User: The target is the ribosomal silencing factor RsfS from Salinispira pacifica, and the binder is a nanobody.

Target sequence: MSENMSEQMNEQEIHREAVKNTARFMDEIKLEDVVTLDFQGKSSITDYYIIATVNSYGQLRGAVKRLHEYFYQQQIDCRGGKKQSEEDNWTLLDCDYFIIHLMTKEARAFYDLEKLWFEAERLETGA

Starting nanobody: QVQLQESGGGLVQAGGSLRLSCAASGSISSHYIMGWYRQAPGKEREFVAAINFEGNTNYADSVKGRFTISRDNAKNTVYLQMNSLKPEDTAVYYCAVIDLLRPGRTYWGQGTQVTVSS

A model of the two together, with the target as the first chain:
């Protein structure tokens, strides 16, 4: 009985570290203003968002490709970003317990997603 | 696709109130944000207020404390109660539905004029 509770706690720690490592990788590949939001189990959709800025269509395409390669190596199941066009200003990757939002600077300011979850905890990633 | 039906705009004197409505129809996932944006003549469209699928809200600083966004999930309708209106609130107000499960997809209403006279 108590072993199942310990496994749940370890899974949450594993997910949290995977999200932090993903955000660090996104900063390493030069995505701008990487912000991680922890919903602390209060969202029925996902546990974390990672939001970052892309500066060009070329950077977007490259980032999506590198993120999928990273997730394959890390054994993280992640979907999305397969079809991008030059006019796309917002791309989503759904990684089950976290969602990545890649946005142009203009779209990020326009939609202001971070303030909709003002009370969400921001994770320190040490980037 | 998603269609948005806006109503409630008009002419009002400064200090007055208006209530905007926006009804969404069509194929909407349960993971969406509804919001209001506005555009004054010669200016770029700007954020006013939004509400997510959990009921959390956010407001532009210029309207905080005066405007209230709310929703009725059974009707897929969002409301913007606008109180203490000022001439600088004069704009075309656009309803938006942002589908969080479809990347970059935003659906816009036709816009409704709000004019606040001095």
């Amino acid at each position: 009985m108590s072993e199942n509770m310990s496994e749940q706690m370890n899974e949450q720690e594993i997910h949290r570290e995977a999200v932090k490592n993903t955000a660090r990788f996104m900063d390493e590949i030069k995505l701008e203003d990487v912000v991680t939001l922890d919903f602390q189990g209060k969202s029925s959709i996902t546990d974390y968002y990672i939001i970052a800025t892309v500066n060009s269509y070329g950077q977007l395409r490259g980032a999506v490709k590198r993120l999928h390669e990273y997730f394959y190596q890390q054994q993280i199941d992640c979907r999305g970003g397969k079809k991008q066009s030059e006019e796309d200003n917002w791309t989503l990757l759904d990684c089950d317990y976290f969602i990545i939002h890649l946005m142009t600077k203009e779209a990020r300011a326009f939609y202001d997603l971070e303030k909709l979850w003002f009370e969400a905890e921001r994770l320190e990633t040490g980037a | 696709q998603v269609q948005l039906q806006e109503s409630g705009g008009g002419l009002v004197q400064a200090g007055g109130s208006l209530r905007l409505s926006c009804a969404a129809s069509g194929s909407i996932s349960s993971h969406y944000i509804m919001g209001w944006y506005r555009q004054a003549p010669g200016k770029e469209r700007e954020f006013v207020a939004a509400i997510n699928f959990e009921g959390n809200t956010n407001y532009a600083d210029s309207v905080k404390g005066r405007f209230t966004i709310s929703r009725d999930n059974a009707k897929n309708t969002v409301y913007l109660q606008m109180n203490s209106l000022k001439p600088e609130d004069t704009a075309v107000y656009y309803c938006a539905v942002i589908d969080l499960l479809r990347p970059g997809r935003t659906y816009w209403g036709q816009g409704t004029q709000v004019t606040v006279s001095s």

What is the site like?

Advisor: On the target it spans strand residues such as Y49, W90 and L92, helical residues F110, Y111, L113, K115 and L116, and loop residues including K42 to I45, D88 and W117. Numbering is sequential along each chain, with no antibody scheme. Every structure and change in binding here is computed rather than measured.

User: What does E54Q+T57Q do to the starting nanobody?

Advisor: Predicted binding is weaker. Both substitutions lie in CDR2, and one removes a negative charge. Neither design can be placed reliably on the target, so contacts offer no explanation. The start remains the incumbent, the best design so far, on which each variant is built.

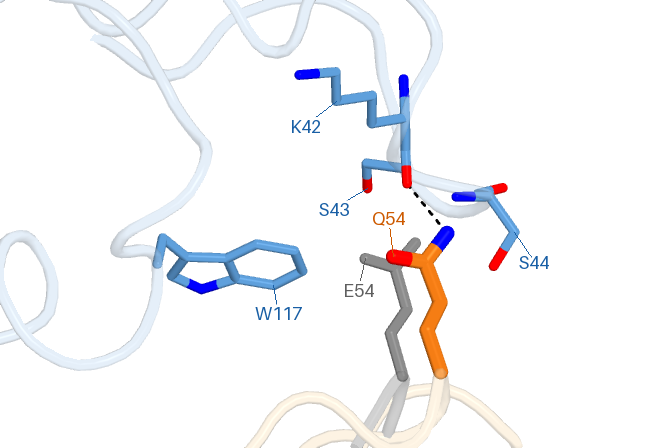
E54Q near target S43, S44 and W117, with the old side chain gray, the new one orange and target residues blue. Each close-up shows one of several predicted models, with close polar atoms joined by dashes; the text follows the consensus of the predictions, so the two can differ.

User: What about I51F+I98S?

Advisor: Predicted affinity falls. CDR2 gains an aromatic ring and CDR3 trades a hydrophobic side chain for a small polar one. Without a dependable pose before or after, the cause is unclear.

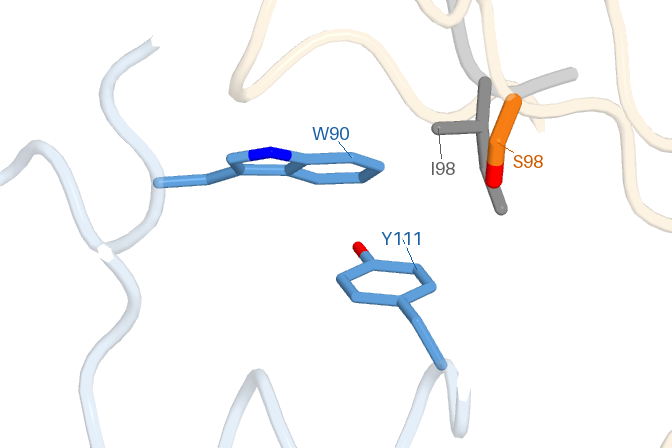
I98S with target W90 and Y111.

User: And A50E+L100S?

Advisor: That is a predicted loss too. It makes CDR2 and CDR3 more polar, but the placement stays uncertain, leaving no contacts to interpret.

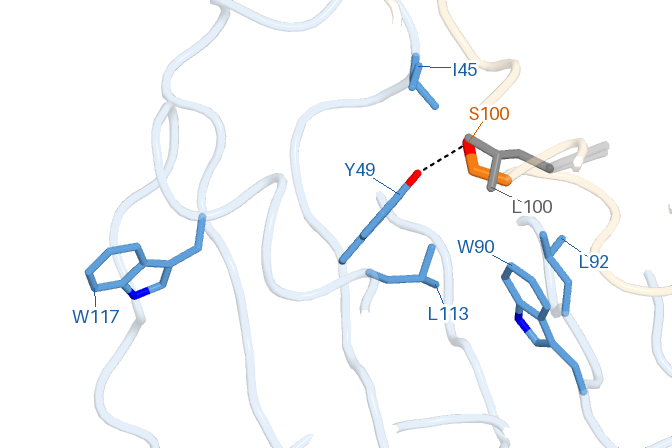
L100S with target Y49, W90 and L92.

User: How does F53L+T57A fare?

Advisor: Predicted binding is essentially unchanged. Trimming these CDR2 side chains leaves the pose unresolved, and the start is kept.

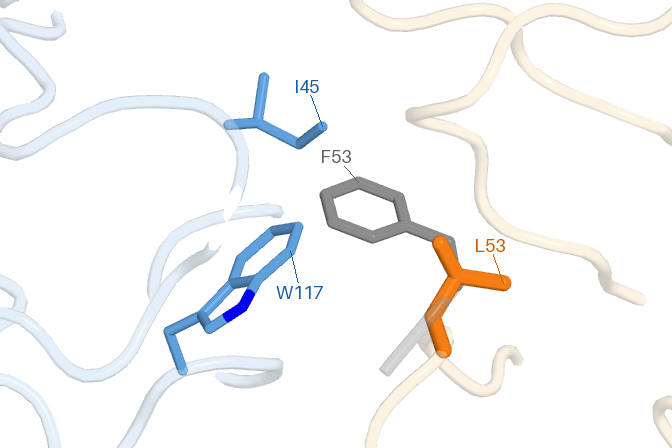
F53L beside target I45 and W117.

User: What happens with P103R+G104P?

Advisor: Predicted affinity rises, and this variant becomes the incumbent. A credible pose appears, with CDR3's R103 forming a salt bridge to target D88 and P104 resting against target W90 and L92. Charge pairing and a rigid nonpolar ring plausibly anchor the loop, though their contributions cannot be separated.

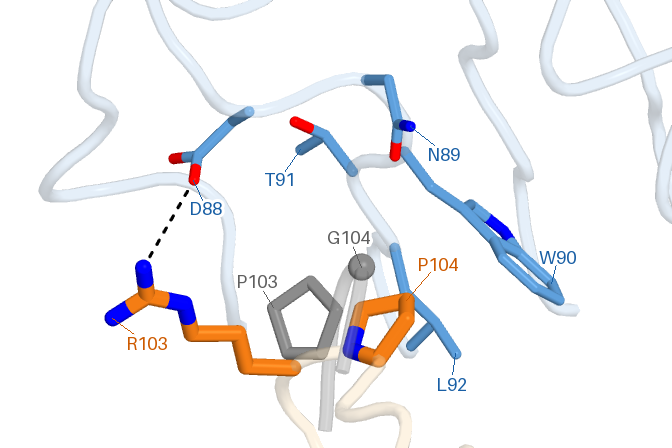
P103R+G104P with target D88, W90 and L92.

User: What does N52R+T57G do?

Advisor: The modelled interaction gets much weaker, and the pose becomes uncertain. In the incumbent's CDR2, N52 hydrogen-bonds to the backbone of target L116 and lies against W117, while T57 only grazes L116. Arginine may be too long there, or glycine may loosen the loop.

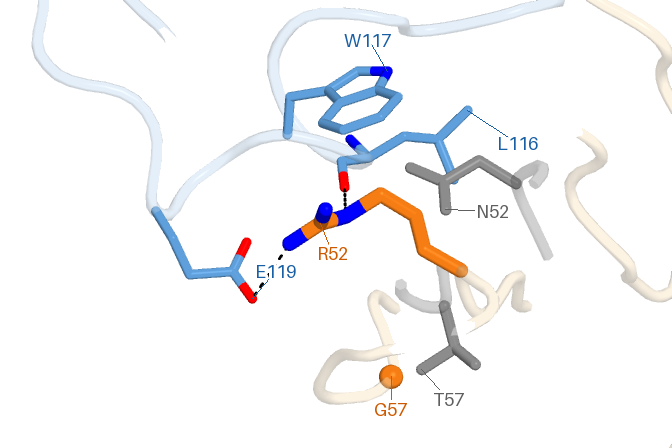
N52R+T57G near target L116, W117 and E119.

User: How about I98V+L100Y?

Advisor: It brings a large predicted loss. In CDR3, I98 contacts target W90 and Y111, and L100 also meets W90; the variant has no reliable placement. Valine could leave a gap against those rings, or tyrosine could crowd them.

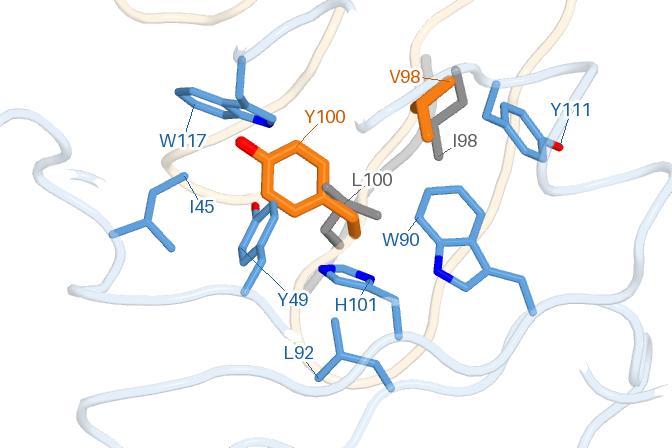
I98V+L100Y with target W90, L92 and Y111.

User: And H31I+N58W?

Advisor: Predicted affinity drops sharply, with no clear pose remaining. H31 in CDR1 sits against target I45, and N58 in CDR2 against target K115 and L116. Both become more hydrophobic, which suggests that nonpolar neighbours alone do not guarantee a fit.

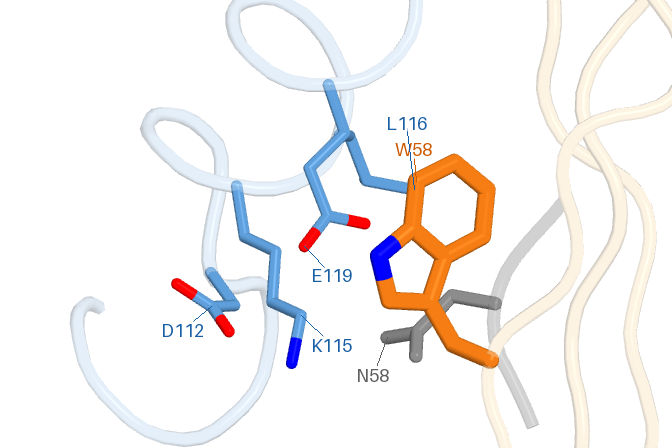
N58W near target K115, L116 and E119.

User: What comes of E54D+R102S?

Advisor: This is a predicted gain, and both substitutions carry forward. Binder E54 hydrogen-bonds to target S43 and W117. The shorter D54 gives up W117, nestles against S43 and bonds to both S43 and S44, including the S44 backbone. Position 102 in CDR3 only brushes target L92 either way. A short carboxylate seems to suit the serine loop, although no variant isolates it.

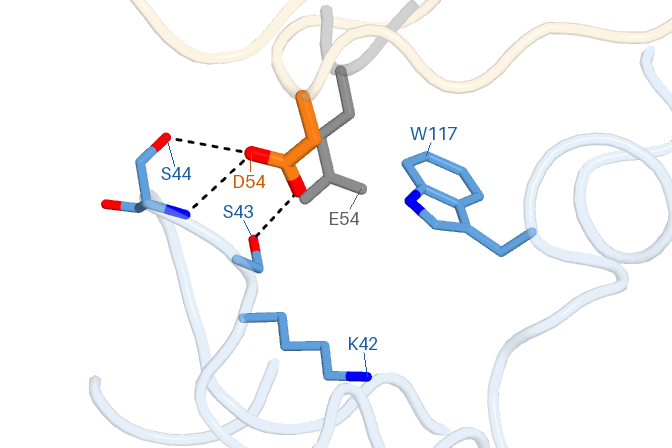
E54D with target S43, S44 and W117.

User: What about N56T+I98F?

Advisor: Predicted binding is far weaker. The incumbent's N56, in CDR2, hydrogen-bonds to target W117, and I98 lies against target W90 and Y111. The variant cannot be placed with confidence; threonine may miss that bond, or phenylalanine may be too bulky.

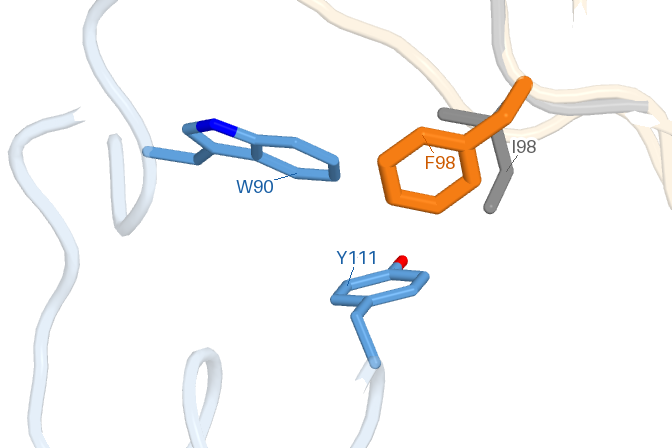
I98F with target W90 and Y111, the variant laid onto the earlier design's pose.

User: How does N58W+P104V compare?

Advisor: The predicted loss is large, and the pose is undefined. It replaces N58, which touches target K115 and L116, and the proline against target W90 and L92. Tryptophan at 58 again accompanies a loss, hinting at too much bulk, but valine could also reshape CDR3.

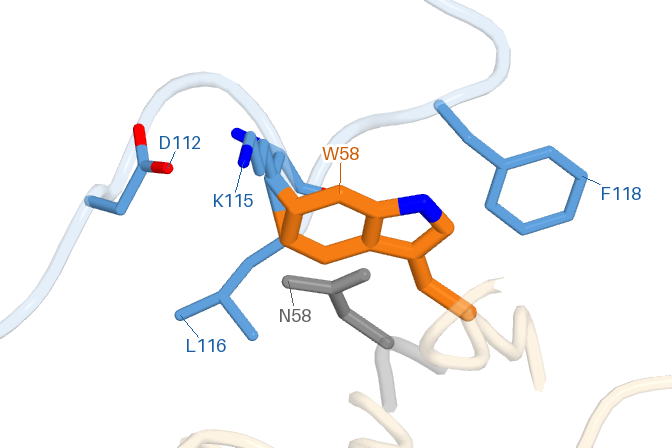
N58W with target D112, K115 and L116.

User: What does I33W+F53W do?

Advisor: The modelled interaction gets stronger, making this the incumbent. In CDR1, I33 touches target L116 and W117; W33 keeps those and also reaches W90, Y111 and L113. In CDR2, W53 retains phenylalanine's packing against target I45 and W117 and adds a hydrogen bond to S43.

Elsewhere, framework F47 now meets target L116, while binder N52 loses its packing with L116 and binder N58 with K115. The larger rings probably fill this hydrophobic surface better, but the credit belongs to the pair.

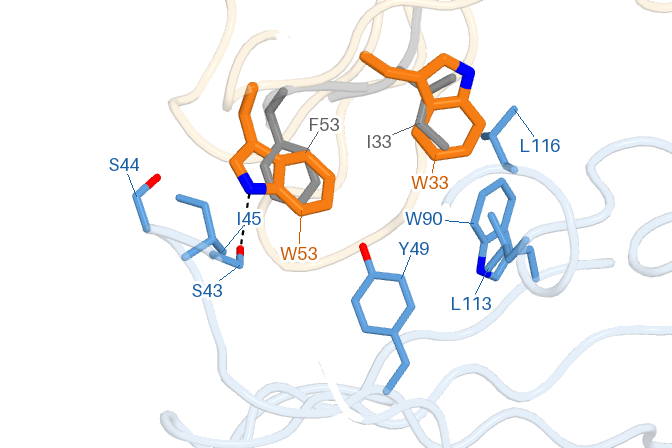
I33W+F53W with target S43, I45, W90, L113 and L116.

User: And D54N+P104G?

Advisor: Predicted affinity falls steeply, leaving no trustworthy pose. D54 bonds to target S43 and S44, and P104 rests on target W90 and L92. Asparagine keeps the size but drops the charge, while glycine removes the ring and frees the backbone. Either could be responsible.

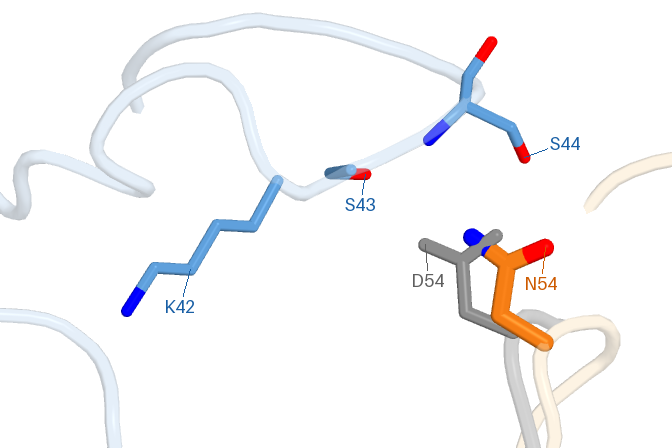
D54N with target K42, S43 and S44, the variant laid onto the earlier design's pose.

User: What happens with W33H+P104G?

Advisor: Modelled binding is much weaker, and the placement becomes unreliable. Histidine, smaller and more polar, probably cannot span the patch from target W90 to W117 as W33 does. However, P104 is removed from target W90 and L92 at the same time.

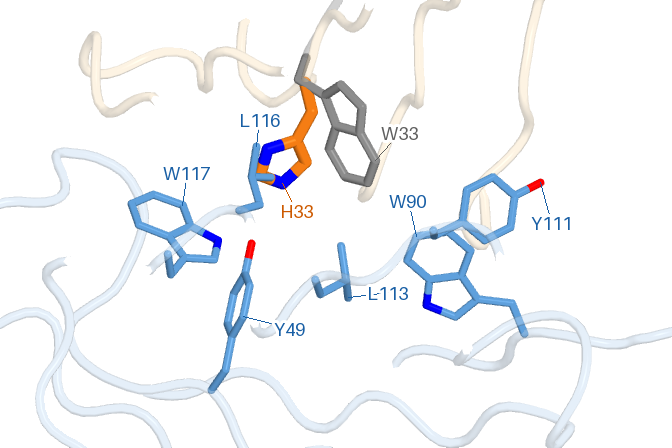
W33H among target W90, Y111, L113, L116 and W117.

User: How about S30Y+P104S?

Advisor: A large predicted loss follows, with no settled pose. S30 in CDR1 scarcely reaches target I45, whereas P104 lies against target W90 and L92. Losing proline seems the likelier cause, though tyrosine's bulk could contribute.

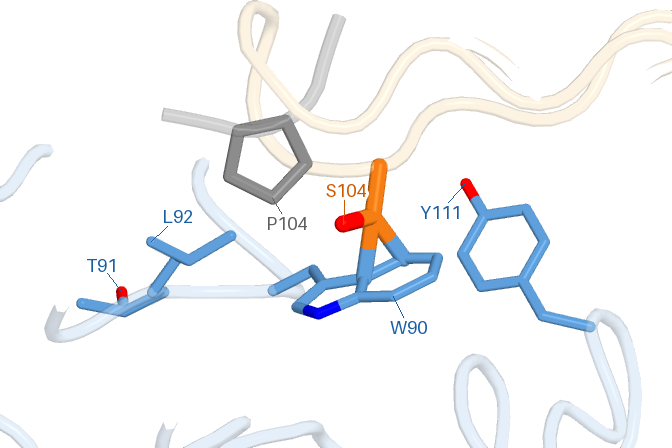
P104S beside target W90, T91 and L92.

User: What is the effect of N58R+T106E?

Advisor: Predicted binding weakens greatly. In the incumbent, N58 hydrogen-bonds to the backbone of target K115 and L116, and CDR3's T106 to target Y111. The variant adopts a different pose, where R58 forms salt bridges with target D94 and D96 but sits near the like-charged R79, and E106 bonds to target S44. These new contacts apparently do not make up for the original arrangement.

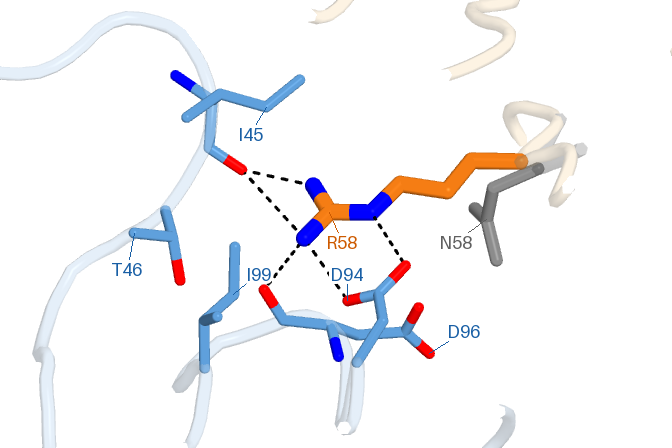
N58R with target I45, D94 and D96, the old binder laid onto the new pose.

User: And N52H+D54S?

Advisor: The modelled interaction is far weaker, without a dependable pose. N52 lies against target W117, and D54 bonds to target S43 and S44. Histidine may crowd the tryptophan, and serine may lack the reach and charge for that loop.

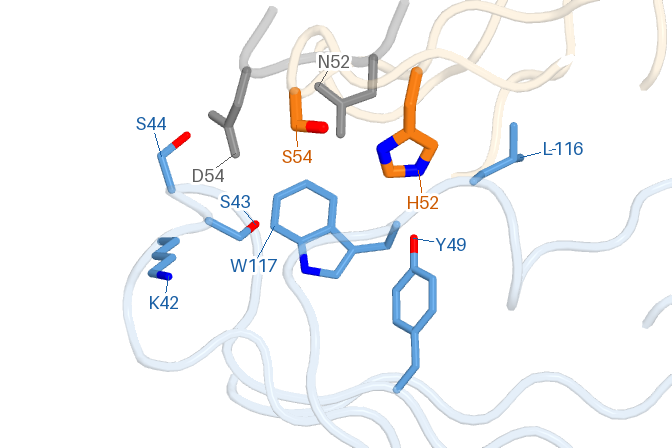
N52H+D54S with target S43, S44 and W117.

User: What does S102R+P104G do?

Advisor: Predicted affinity falls a long way, so the incumbent stays. Restoring these starting residues leaves the pose uncertain. S102 only skims target L92, and R102 is compatible with an earlier pose, so suspicion falls on losing P104 against target W90 and L92.

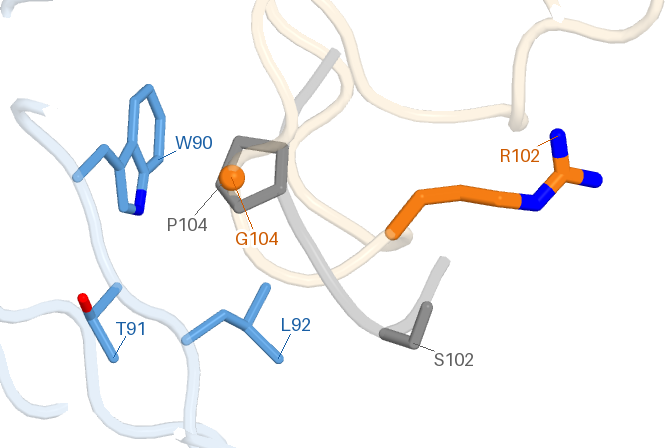
S102R+P104G near target W90, T91 and L92.

User: Which design is best overall?

Advisor: It is the one carrying I33W+F53W+E54D+R102S+P103R+G104P. Its predicted binding is far stronger than the start's, and its interface is modelled with confidence.

Final nanobody: QVQLQESGGGLVQAGGSLRLSCAASGSISSHYWMGWYRQAPGKEREFVAAINWDGNTNYADSVKGRFTISRDNAKNTVYLQMNSLKPEDTAVYYCAVIDLLSRPRTYWGQGTQVTVSS

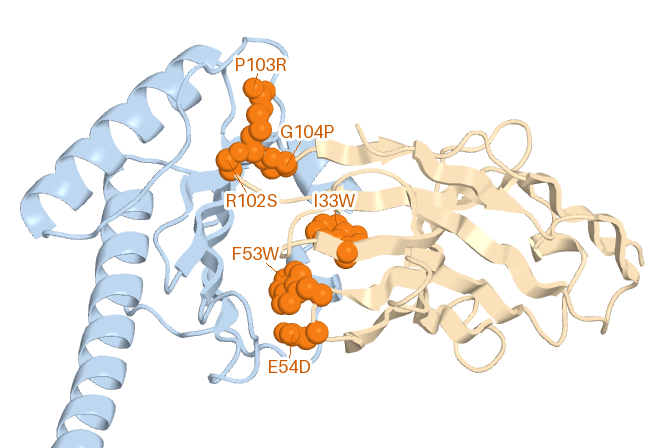
The whole final complex, with the target pale blue, the binder pale orange and side chains that differ from the start as orange spheres.

User: What does this target want from a binder?

Advisor: The predictions favor broad hydrophobic coverage. Binder W33 spans the patch around target W90, Y111 and W117, while W53 covers target I45 and W117. In CDR3, they favor aliphatic I98 and L100 and a rigid P104 around target W90. Framework Y37 and W108 meet target F110, and F47 meets target L116.

Around that core, they favor well-sized polar partners: a short acid at 54 for target S43 and S44, arginine at 103 for target D88, asparagine at 58 for the target's K115 and L116 backbone, and threonine at 106 for target Y111.

They disfavor replacing P104, removing the charge at 54, enlarging 52 or 58, and resizing 98 or 100. Because every variant pairs its substitutions, each of these single-position preferences remains an inference.